# Editing a minibinder against a Bacillota DUF3842 domain-containing protein

Target sequence: MSILVVDGMGGGLGAQIIMQTRNLMPEREIIAAGTNSTATTNMVKAGATKGATGVNAIKVCLRNAECIIGPLGIILADAMLGEITPEIACLIGSATMPKVLVPVSHKDIDIIGLQENLTMSDLIKKAVKKVKEKVEKS

Starting binder: SEEEREEEAYLRIFLAAMLSFMRYLRAKGVPVPELEEMLLKNLRSNFDPEVLAEQEGEIRRFYEDFRRES

Backbone model:
């Protein structure tokens, strides 16, 4: 069973998630699934156990995922300038294992409703702590 | 407490993201009861029962709004 990190574009948020996940849970397998090869490469460089790219990789990696984590756009069709294809969003959004969605948008997103001025590092720390809680409770 | 406030804020973010996703699937023809079941499974997977119980009113309003849009 593994922690599945999904990201696109440059993979920067995914890389930060992986670094903090390895720090907090050094024995856990972390699979990086990028929507493009740059994101995958950067996530593997950050310490993912394995990496793969594309919608079919996400589909396969979901089969053994104990928890999914990534920016909230990973369940939003056409997010990340279209890199989150409808099929990718459907696979991740329909999955019923725990999924931790990091709000990457700035504080101006009223729909998300978060009014605190947390840094990205603080949001990722909170998200990774949630991942730890989910994988240790199951 | 601070942890309770943070979890409530995260629940609202989670529901907003799931709403956007559920609207997408509804537009593709997925029946509302199936979408509601999927949301319930996701809520149970991501939140402790105590949190869901405390926020039952907000979750119920979410379901009512989603049904009304149908």
């Amino acid at each position: 069973m593994s922690i599945l990190v999904v990201d696109g574009m440059g993979g920067g948020l995914g890389a930060q998630i992986i670094m903090q996940t390895r720090n907090l849970m050094p024995e856990r397998e972390i699979i990086a699934a990028g929507t493009n090869s740059t994101a995958t490469t950067n996530m593997v460089k950050a310490g993912a156990t394995k990496g793969a790219t594309g919608v079919n990789a996400i589909k396969v990696c979901l089969r053994n995922a104990e928890c999914i984590i990534g920016p909230l756009g990973i369940i939003l069709a056409d997010a990340m300038l279209g890199e989150i294809t409808p099929e990718i969003a459907c696979l991740i959004g329909s999955a019923t294992m725990p999924k931790v969605l990091v709000p990457v948008s700035h504080k101006d997103i009223d729909i998300i409703g978060l009014q605190e001025n947390l840094t990205m590092s603080d949001l990722i720390k909170k998200a990774v702590k949630k991942v730890k809680e989910k994988v240790e409770k199951s | 407490s601070e942890e309770e406030r943070e979890e409530e804020a995260y629940l609202r973010i989670f529901l907003a993201a799931m709403l956007s996703f559920m609207r997408y699937l509804r537009a593709k023809g997925v029946p509302v009861p199936e979408l509601e079941e999927m949301l319930l499974k996701n809520l149970r997977s991501n939140f402790d029962p105590e949190v869901l119980a405390e926020q039952e009113g907000e979750i119920r309003r979410f379901y009512e709004d989603f049904r009304r849009e149908s």

Every structure and outcome here comes from a model's prediction, not from an experiment.

## 1. F21V, L35A and N42Q

On the binder's first helix, Phe21 rests against target Cys90, Gly93 and Ser94. On its second, Leu35 has no lasting target contact, and Asn42 hydrogen-bonds to target Lys99 and the Ala95 backbone. How do F21V, L35A and N42Q affect binding?

Predicted binding improves, and this design becomes the running best. Val21 keeps only Cys90, Ala35 stays out of contact, and Gln42 adds a bond to the target's Ser94 backbone. Glutamine's reach may help, but no edit can be credited alone.

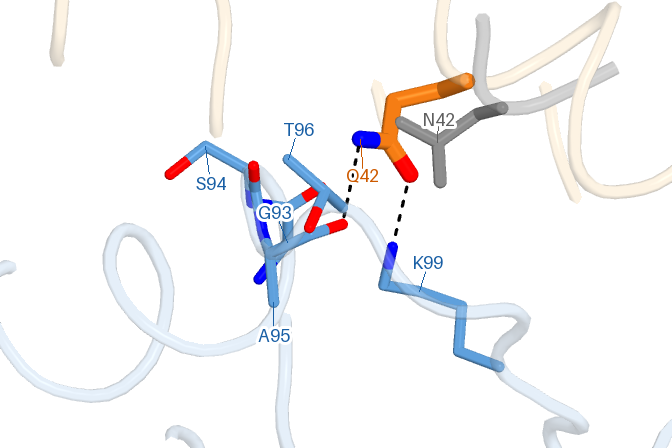
N42Q beside target Ser94, Ala95 and Lys99, with the old side chain gray, the new one orange and target residues blue. Only one of the repeated predictions is pictured each time, with dashes for its possible hydrogen bonds; a bond that most other predictions lack is treated as absent in the text.

## 2. M18N

Binder Met18, in the first helix, grazes target Ile75 and Gly93. Does M18N make a weaker binder?

Yes, a far weaker one is predicted, with no reliable placement on the target. A short, polar amide probably suits this nonpolar patch poorly.

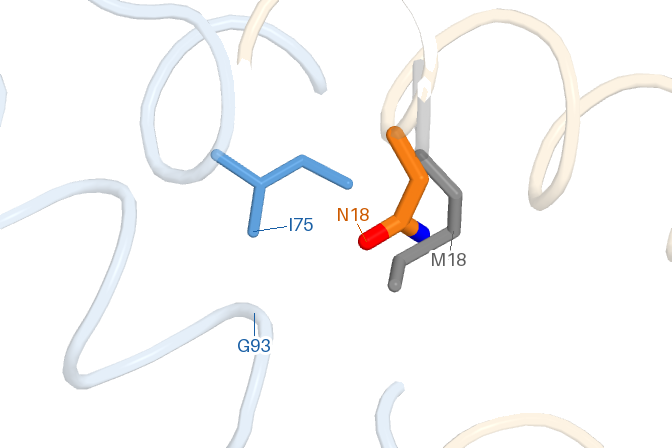
M18N beside target Ile75 and Gly93.

## 3. A17E

Next door, binder Ala17 nestles against target Leu72 and Ile75. Is A17E expected to increase affinity?

No, a large decrease is expected, and the binding mode becomes uncertain. Glutamate likely forces both bulk and charge into a tight hydrophobic space.

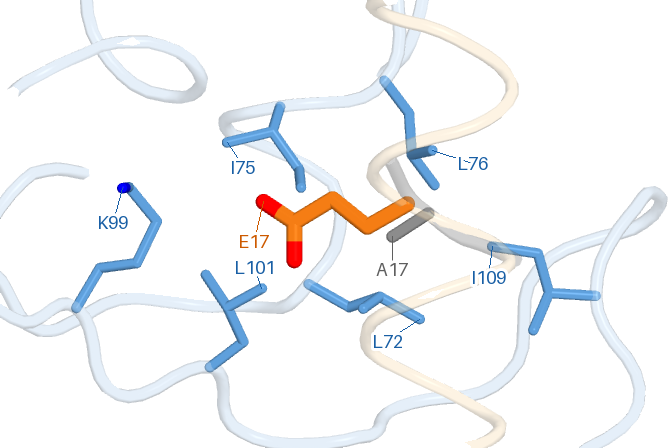
A17E overlaid on the earlier pose, near target Leu72, Ile75 and Leu76.

## 4. E6L

Early in the first helix, binder Glu6 forms a salt bridge with target Lys126. What impact does E6L have on binding?

Negligible, the model suggests, so Glu6 stays. Leu6 lies against target Leu114 and Leu118, and this hydrophobic contact may offset the lost charge pair.

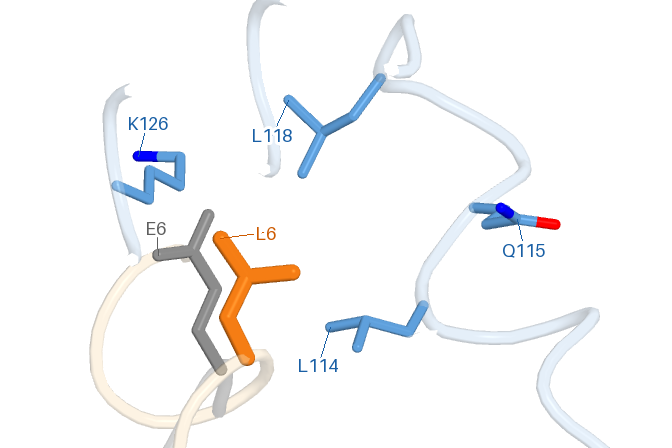
E6L with target Leu114, Leu118 and Lys126.

## 5. F14L

Binder Phe14 lies against the target strand carrying Lys99 and Leu101. How does F14L bind compared with the running best?

Far more weakly in the prediction, which finds no convincing complex. Leucine is also hydrophobic, so the ring's size and flat shape probably matter.

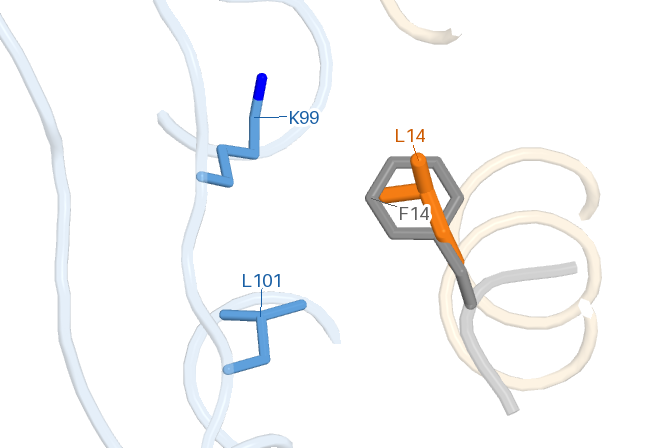
F14L beside target Lys99 and Leu101.

## 6. E7H, A9L and L25K

Along the binder's first helix, Glu7 pairs with target Lys130, Ala9 touches target Gly113, and Leu25 meets target Cys90. What is the outcome of E7H, A9L and L25K?

Predicted binding is badly impaired. His7 loses the salt bridge, Leu9 shifts to target Leu114, and Lys25 still meets Cys90. Lost charge pairing, added bulk or the new lysine could each contribute.

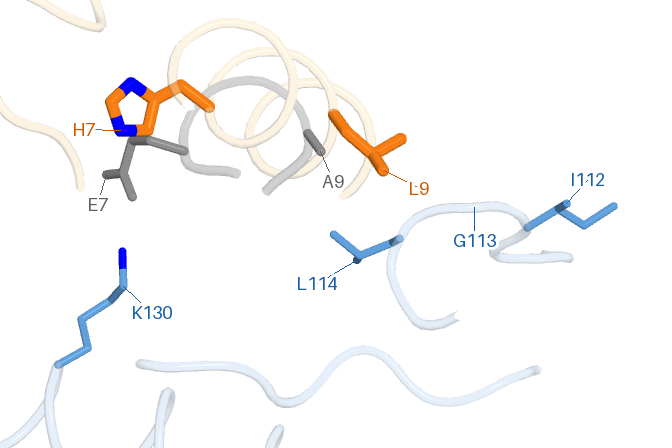
A9L and E7H near target Gly113, Leu114 and Lys130.

## 7. E7A

Does E7A alone, removing the binder's partner for target Lys130, weaken binding?

Yes, greatly, by prediction. Ala7 holds no target contact, and farther along, binder Ser20 loses its bond to the target's Ala77 backbone. The acid may help position the whole helix.

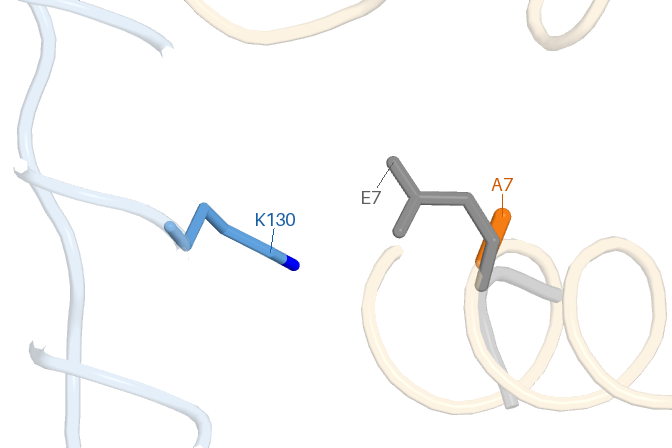
E7A with target Lys130.

## 8. E7W, A17L and F47W

Binder Glu7 pairs with target Lys130, Ala17 sits against target Leu72 and Ile75, and the binder's loop residue Phe47 brushes target Lys134. Should E7W, A17L and F47W raise affinity?

No, a steep drop is expected, without a dependable pose. Crowding at position 17 and loss of the acid are plausible causes, but the effects cannot be separated.

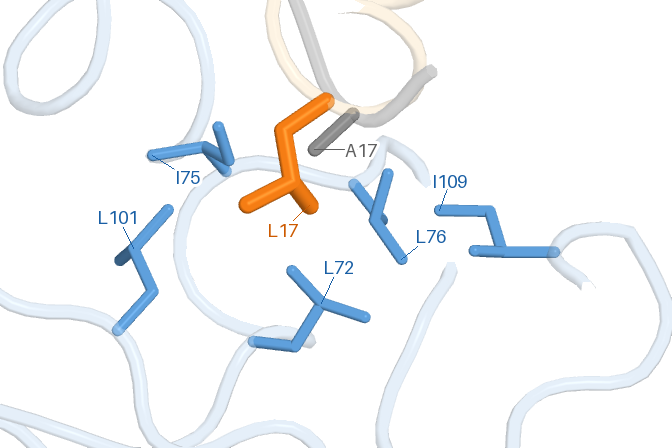
A17L overlaid on the earlier pose, near target Leu72, Ile75 and Leu76.

## 9. S20Q

Midway along the first helix, binder Ser20 touches target Leu76 and hydrogen-bonds to the Ala77 backbone. How would you describe the impact of S20Q?

Negative, according to the model. Gln20 keeps the Leu76 contact but loses the hydrogen bond, probably because it is too long to fit where serine does.

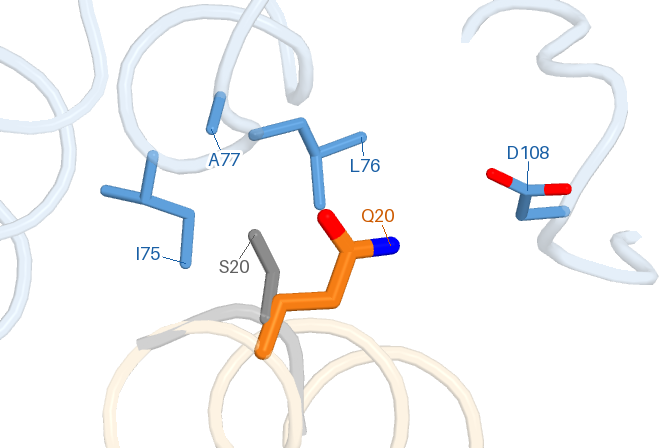
S20Q beside target Leu76 and Ala77.

## 10. F14L, S20E and N46Q

Binder Phe14 covers target Lys99 and Leu101, and Ser20 meets target Leu76 and Ala77. On the second helix, Asn46 bonds to the target's Lys99 backbone and, through its own backbone, to target Lys134. How do F14L, S20E and N46Q compare with the running best?

The design is predicted to bind far more weakly and cannot be placed with confidence. F14L did this alone, so little can be learned about the other edits.

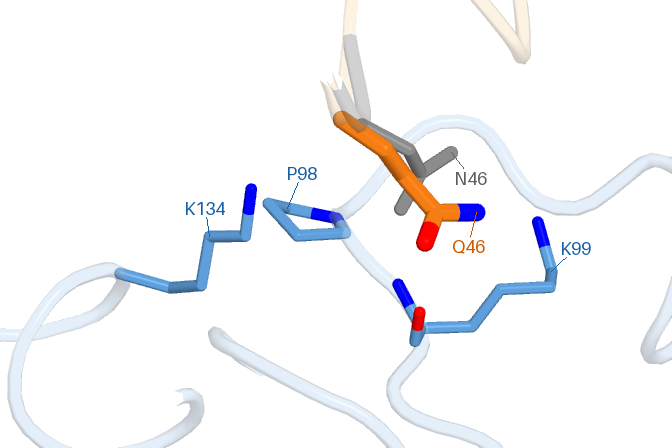
N46Q overlaid on the earlier pose, near target Pro98, Lys99 and Lys134.

## 11. F47L

Phe47, in the binder's loop, only skims target Lys134. What does F47L do to binding?

It sharply impairs predicted binding. Leu47 skims the same lysine, so local contacts do not explain this. Binder Tyr10 loses its bond to the target's Leu101 backbone, suggesting that the ring may support the binder's own shape.

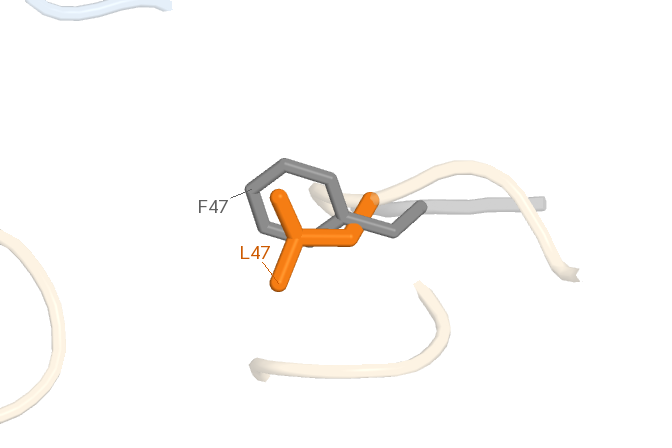
F47L, with no target residue close enough to draw.

## 12. A17I, S20A and V21A

Binder Ala17 faces target Leu72 and Ile75, Ser20 meets target Leu76 and Ala77, and Val21 touches target Cys90. Do A17I, S20A and V21A make a weaker binder?

Yes, much weaker in the model, with no settled pose. This is another larger residue at position 17, although the missing hydroxyl and trimmed valine may share the blame.

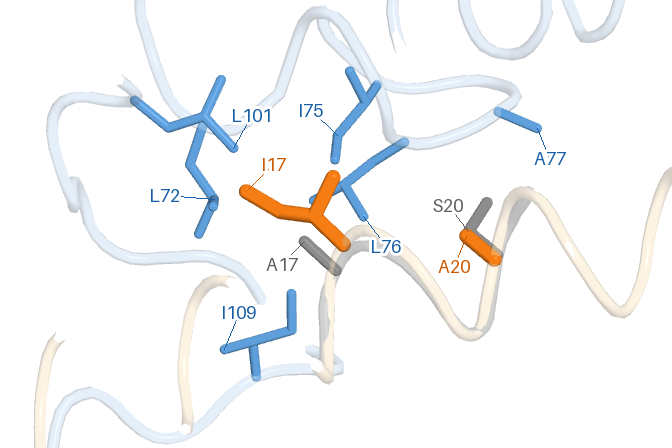
A17I and S20A overlaid on the earlier pose, near target Leu72, Ile75 and Ala77.

## 13. M38K

Binder Met38, on the second helix, leans on target Ser94. Is M38K expected to increase affinity?

No, a large decrease is expected. Lys38 makes no lasting contact, and binder Phe14 loses target Leu101. The charged tip probably prefers water to the space methionine fills.

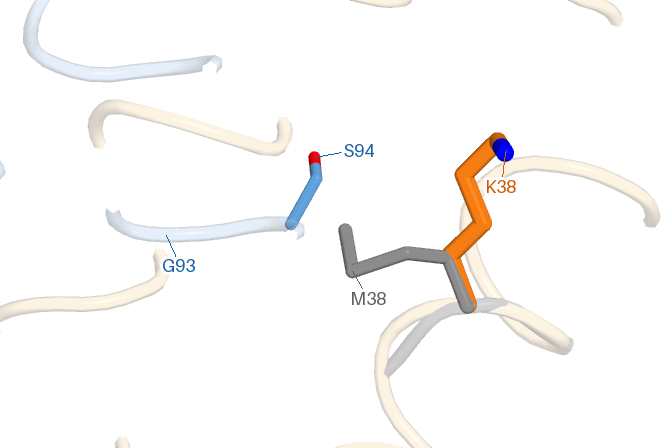
M38K beside target Gly93 and Ser94.

## 14. S20P

What is the impact of S20P, which replaces the binder serine that meets target Leu76 and the Ala77 backbone?

Strongly negative in the prediction, which yields no trustworthy arrangement. Proline cannot donate the hydrogen bond and probably distorts the helix too.

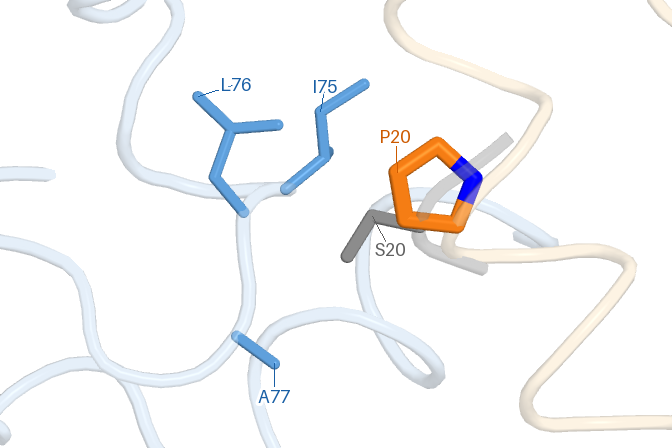
S20P near target Ile75, Leu76 and Ala77.

## 15. N46Q

Binder Asn46 hydrogen-bonds to the target's Lys99 backbone and to Lys134. How does N46Q alone compare with the running best?

It is predicted to bind more weakly. Gln46 keeps the Lys99 bond and rests against that residue, but the Lys134 bond goes. The longer side chain may nudge the binder out of position.

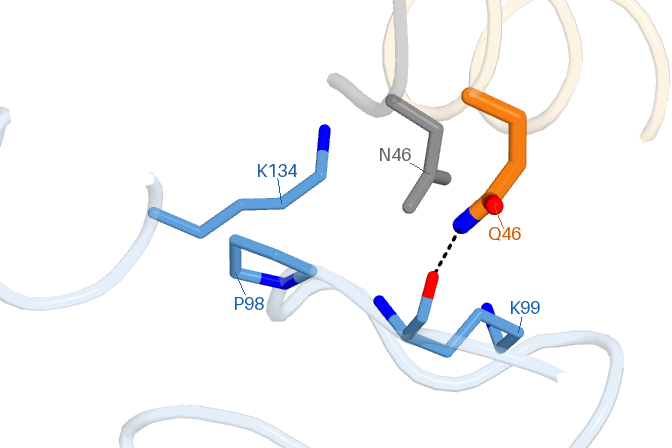
N46Q with target Pro98, Lys99 and Lys134.

## 16. S45I

Binder Ser45, on the second helix, hardly reaches target Thr96, Pro98 and Lys134. How does S45I affect binding?

Predicted binding improves, and the edit joins the running best. Ile45 settles against Thr96 and Pro98, likely covering nonpolar loop surface that serine left open.

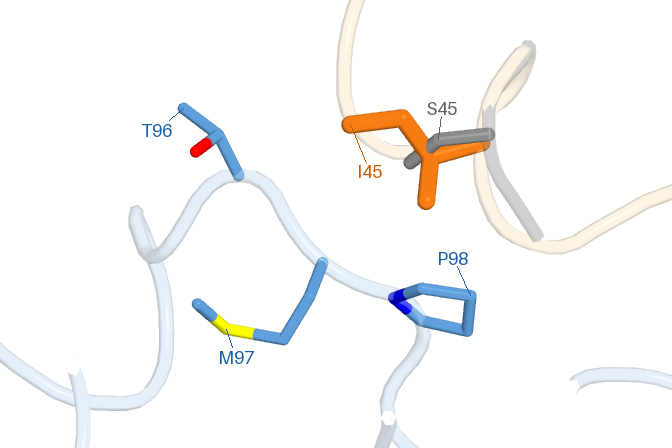
S45I beside target Thr96, Met97 and Pro98.

## 17. I13A

Binder Ile13, in the first helix, presses against target Leu72, Ile111 and Leu114. Does I13A make a weaker binder?

No, a stronger one is predicted, and it becomes the running best. Ala13 makes only glancing contact, but binder Tyr10, Phe14 and Ala17 gain packing against target Leu101, Ile75 and Leu76, respectively. Less bulk may let the helix seat better. The Glu7–Lys130 bridge and Asn46–Lys134 bond disappear, so neither seems essential here.

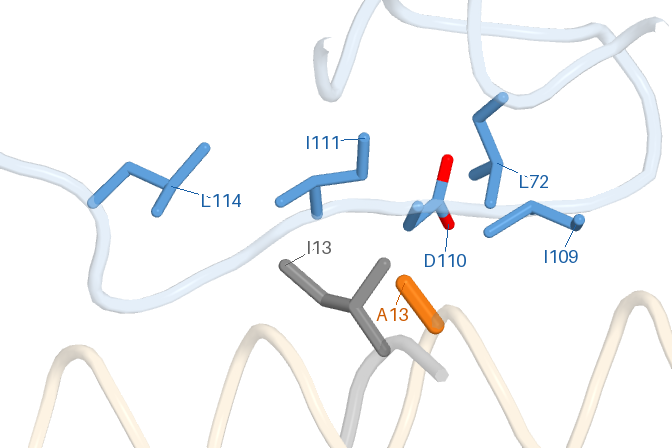
I13A near target Leu72, Ile111 and Leu114.

## 18. Y10I, V21T and Y24R

Binder Tyr10 lies against target Leu101 and bonds to its backbone. Val21 touches target Ala89 and Cys90, while Tyr24 covers target Pro86, Glu87 and Cys90. Should Y10I, V21T and Y24R increase affinity?

No, a large decrease is expected. Ile10 merely brushes target Pro103. Thr21 bonds to the target's Ile75 and Ala77 backbones, and Arg24 forms salt bridges with target Asp78 and Asp108. These polar gains apparently cannot replace the lost Leu101 and Cys90 contacts, though no edit is isolated.

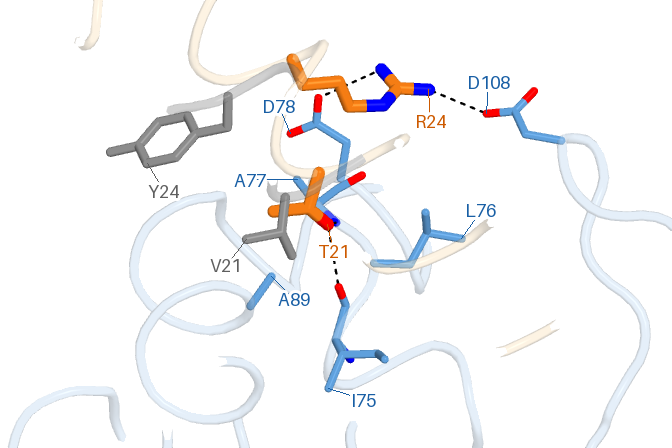
Y24R and V21T near target Ile75, Ala77, Asp78 and Asp108, with the old binder overlaid on the new pose.

## What this target wants from a binder

Design 17 is the overall best, carrying I13A, F21V, L35A, N42Q and S45I. It is predicted to bind far better than the starting binder, with a confidently modelled interface.

Final binder: SEEEREEEAYLRAFLAAMLSVMRYLRAKGVPVPEAEEMLLKQLRINFDPEVLAEQEGEIRRFYEDFRRES

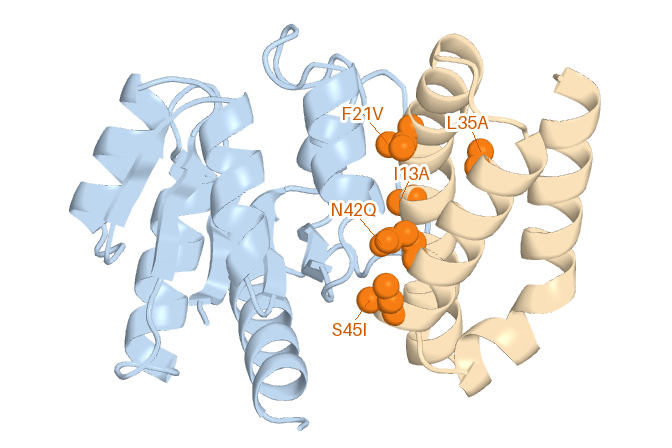
The final complex, with the target pale blue, the binder pale orange and side chains that differ from the start as orange spheres.

On the binder's first helix, the predictions favor alanines at 13 and 17, facing the hydrophobic surface around target Leu72. They favor Phe14 and Met18 against target Ile75, and the small hydroxyl of Ser20 for the target's Ala77 backbone. Tyr10 at target Leu101, and Val21 and Tyr24 at target Cys90, also carry the interface, though none was tested alone.

On the second helix, they favor uncharged Met38 at target Ser94, hydrophobic Ile45 over target Thr96 and Pro98, and a short amide at 46 for the target's Lys99 backbone. Gln42 bonds to the target backbone from Gly93 to Ala95, but its individual benefit is unproven.

Position 6 accepts glutamate or leucine, whereas Glu7 and Phe47 appear worth keeping despite little direct contact in the final model. The predictions argue against bulk at 13 or 17, asparagine at 18, lysine at 38, proline or long side chains at 20, and replacing either Phe14 or Phe47 with leucine.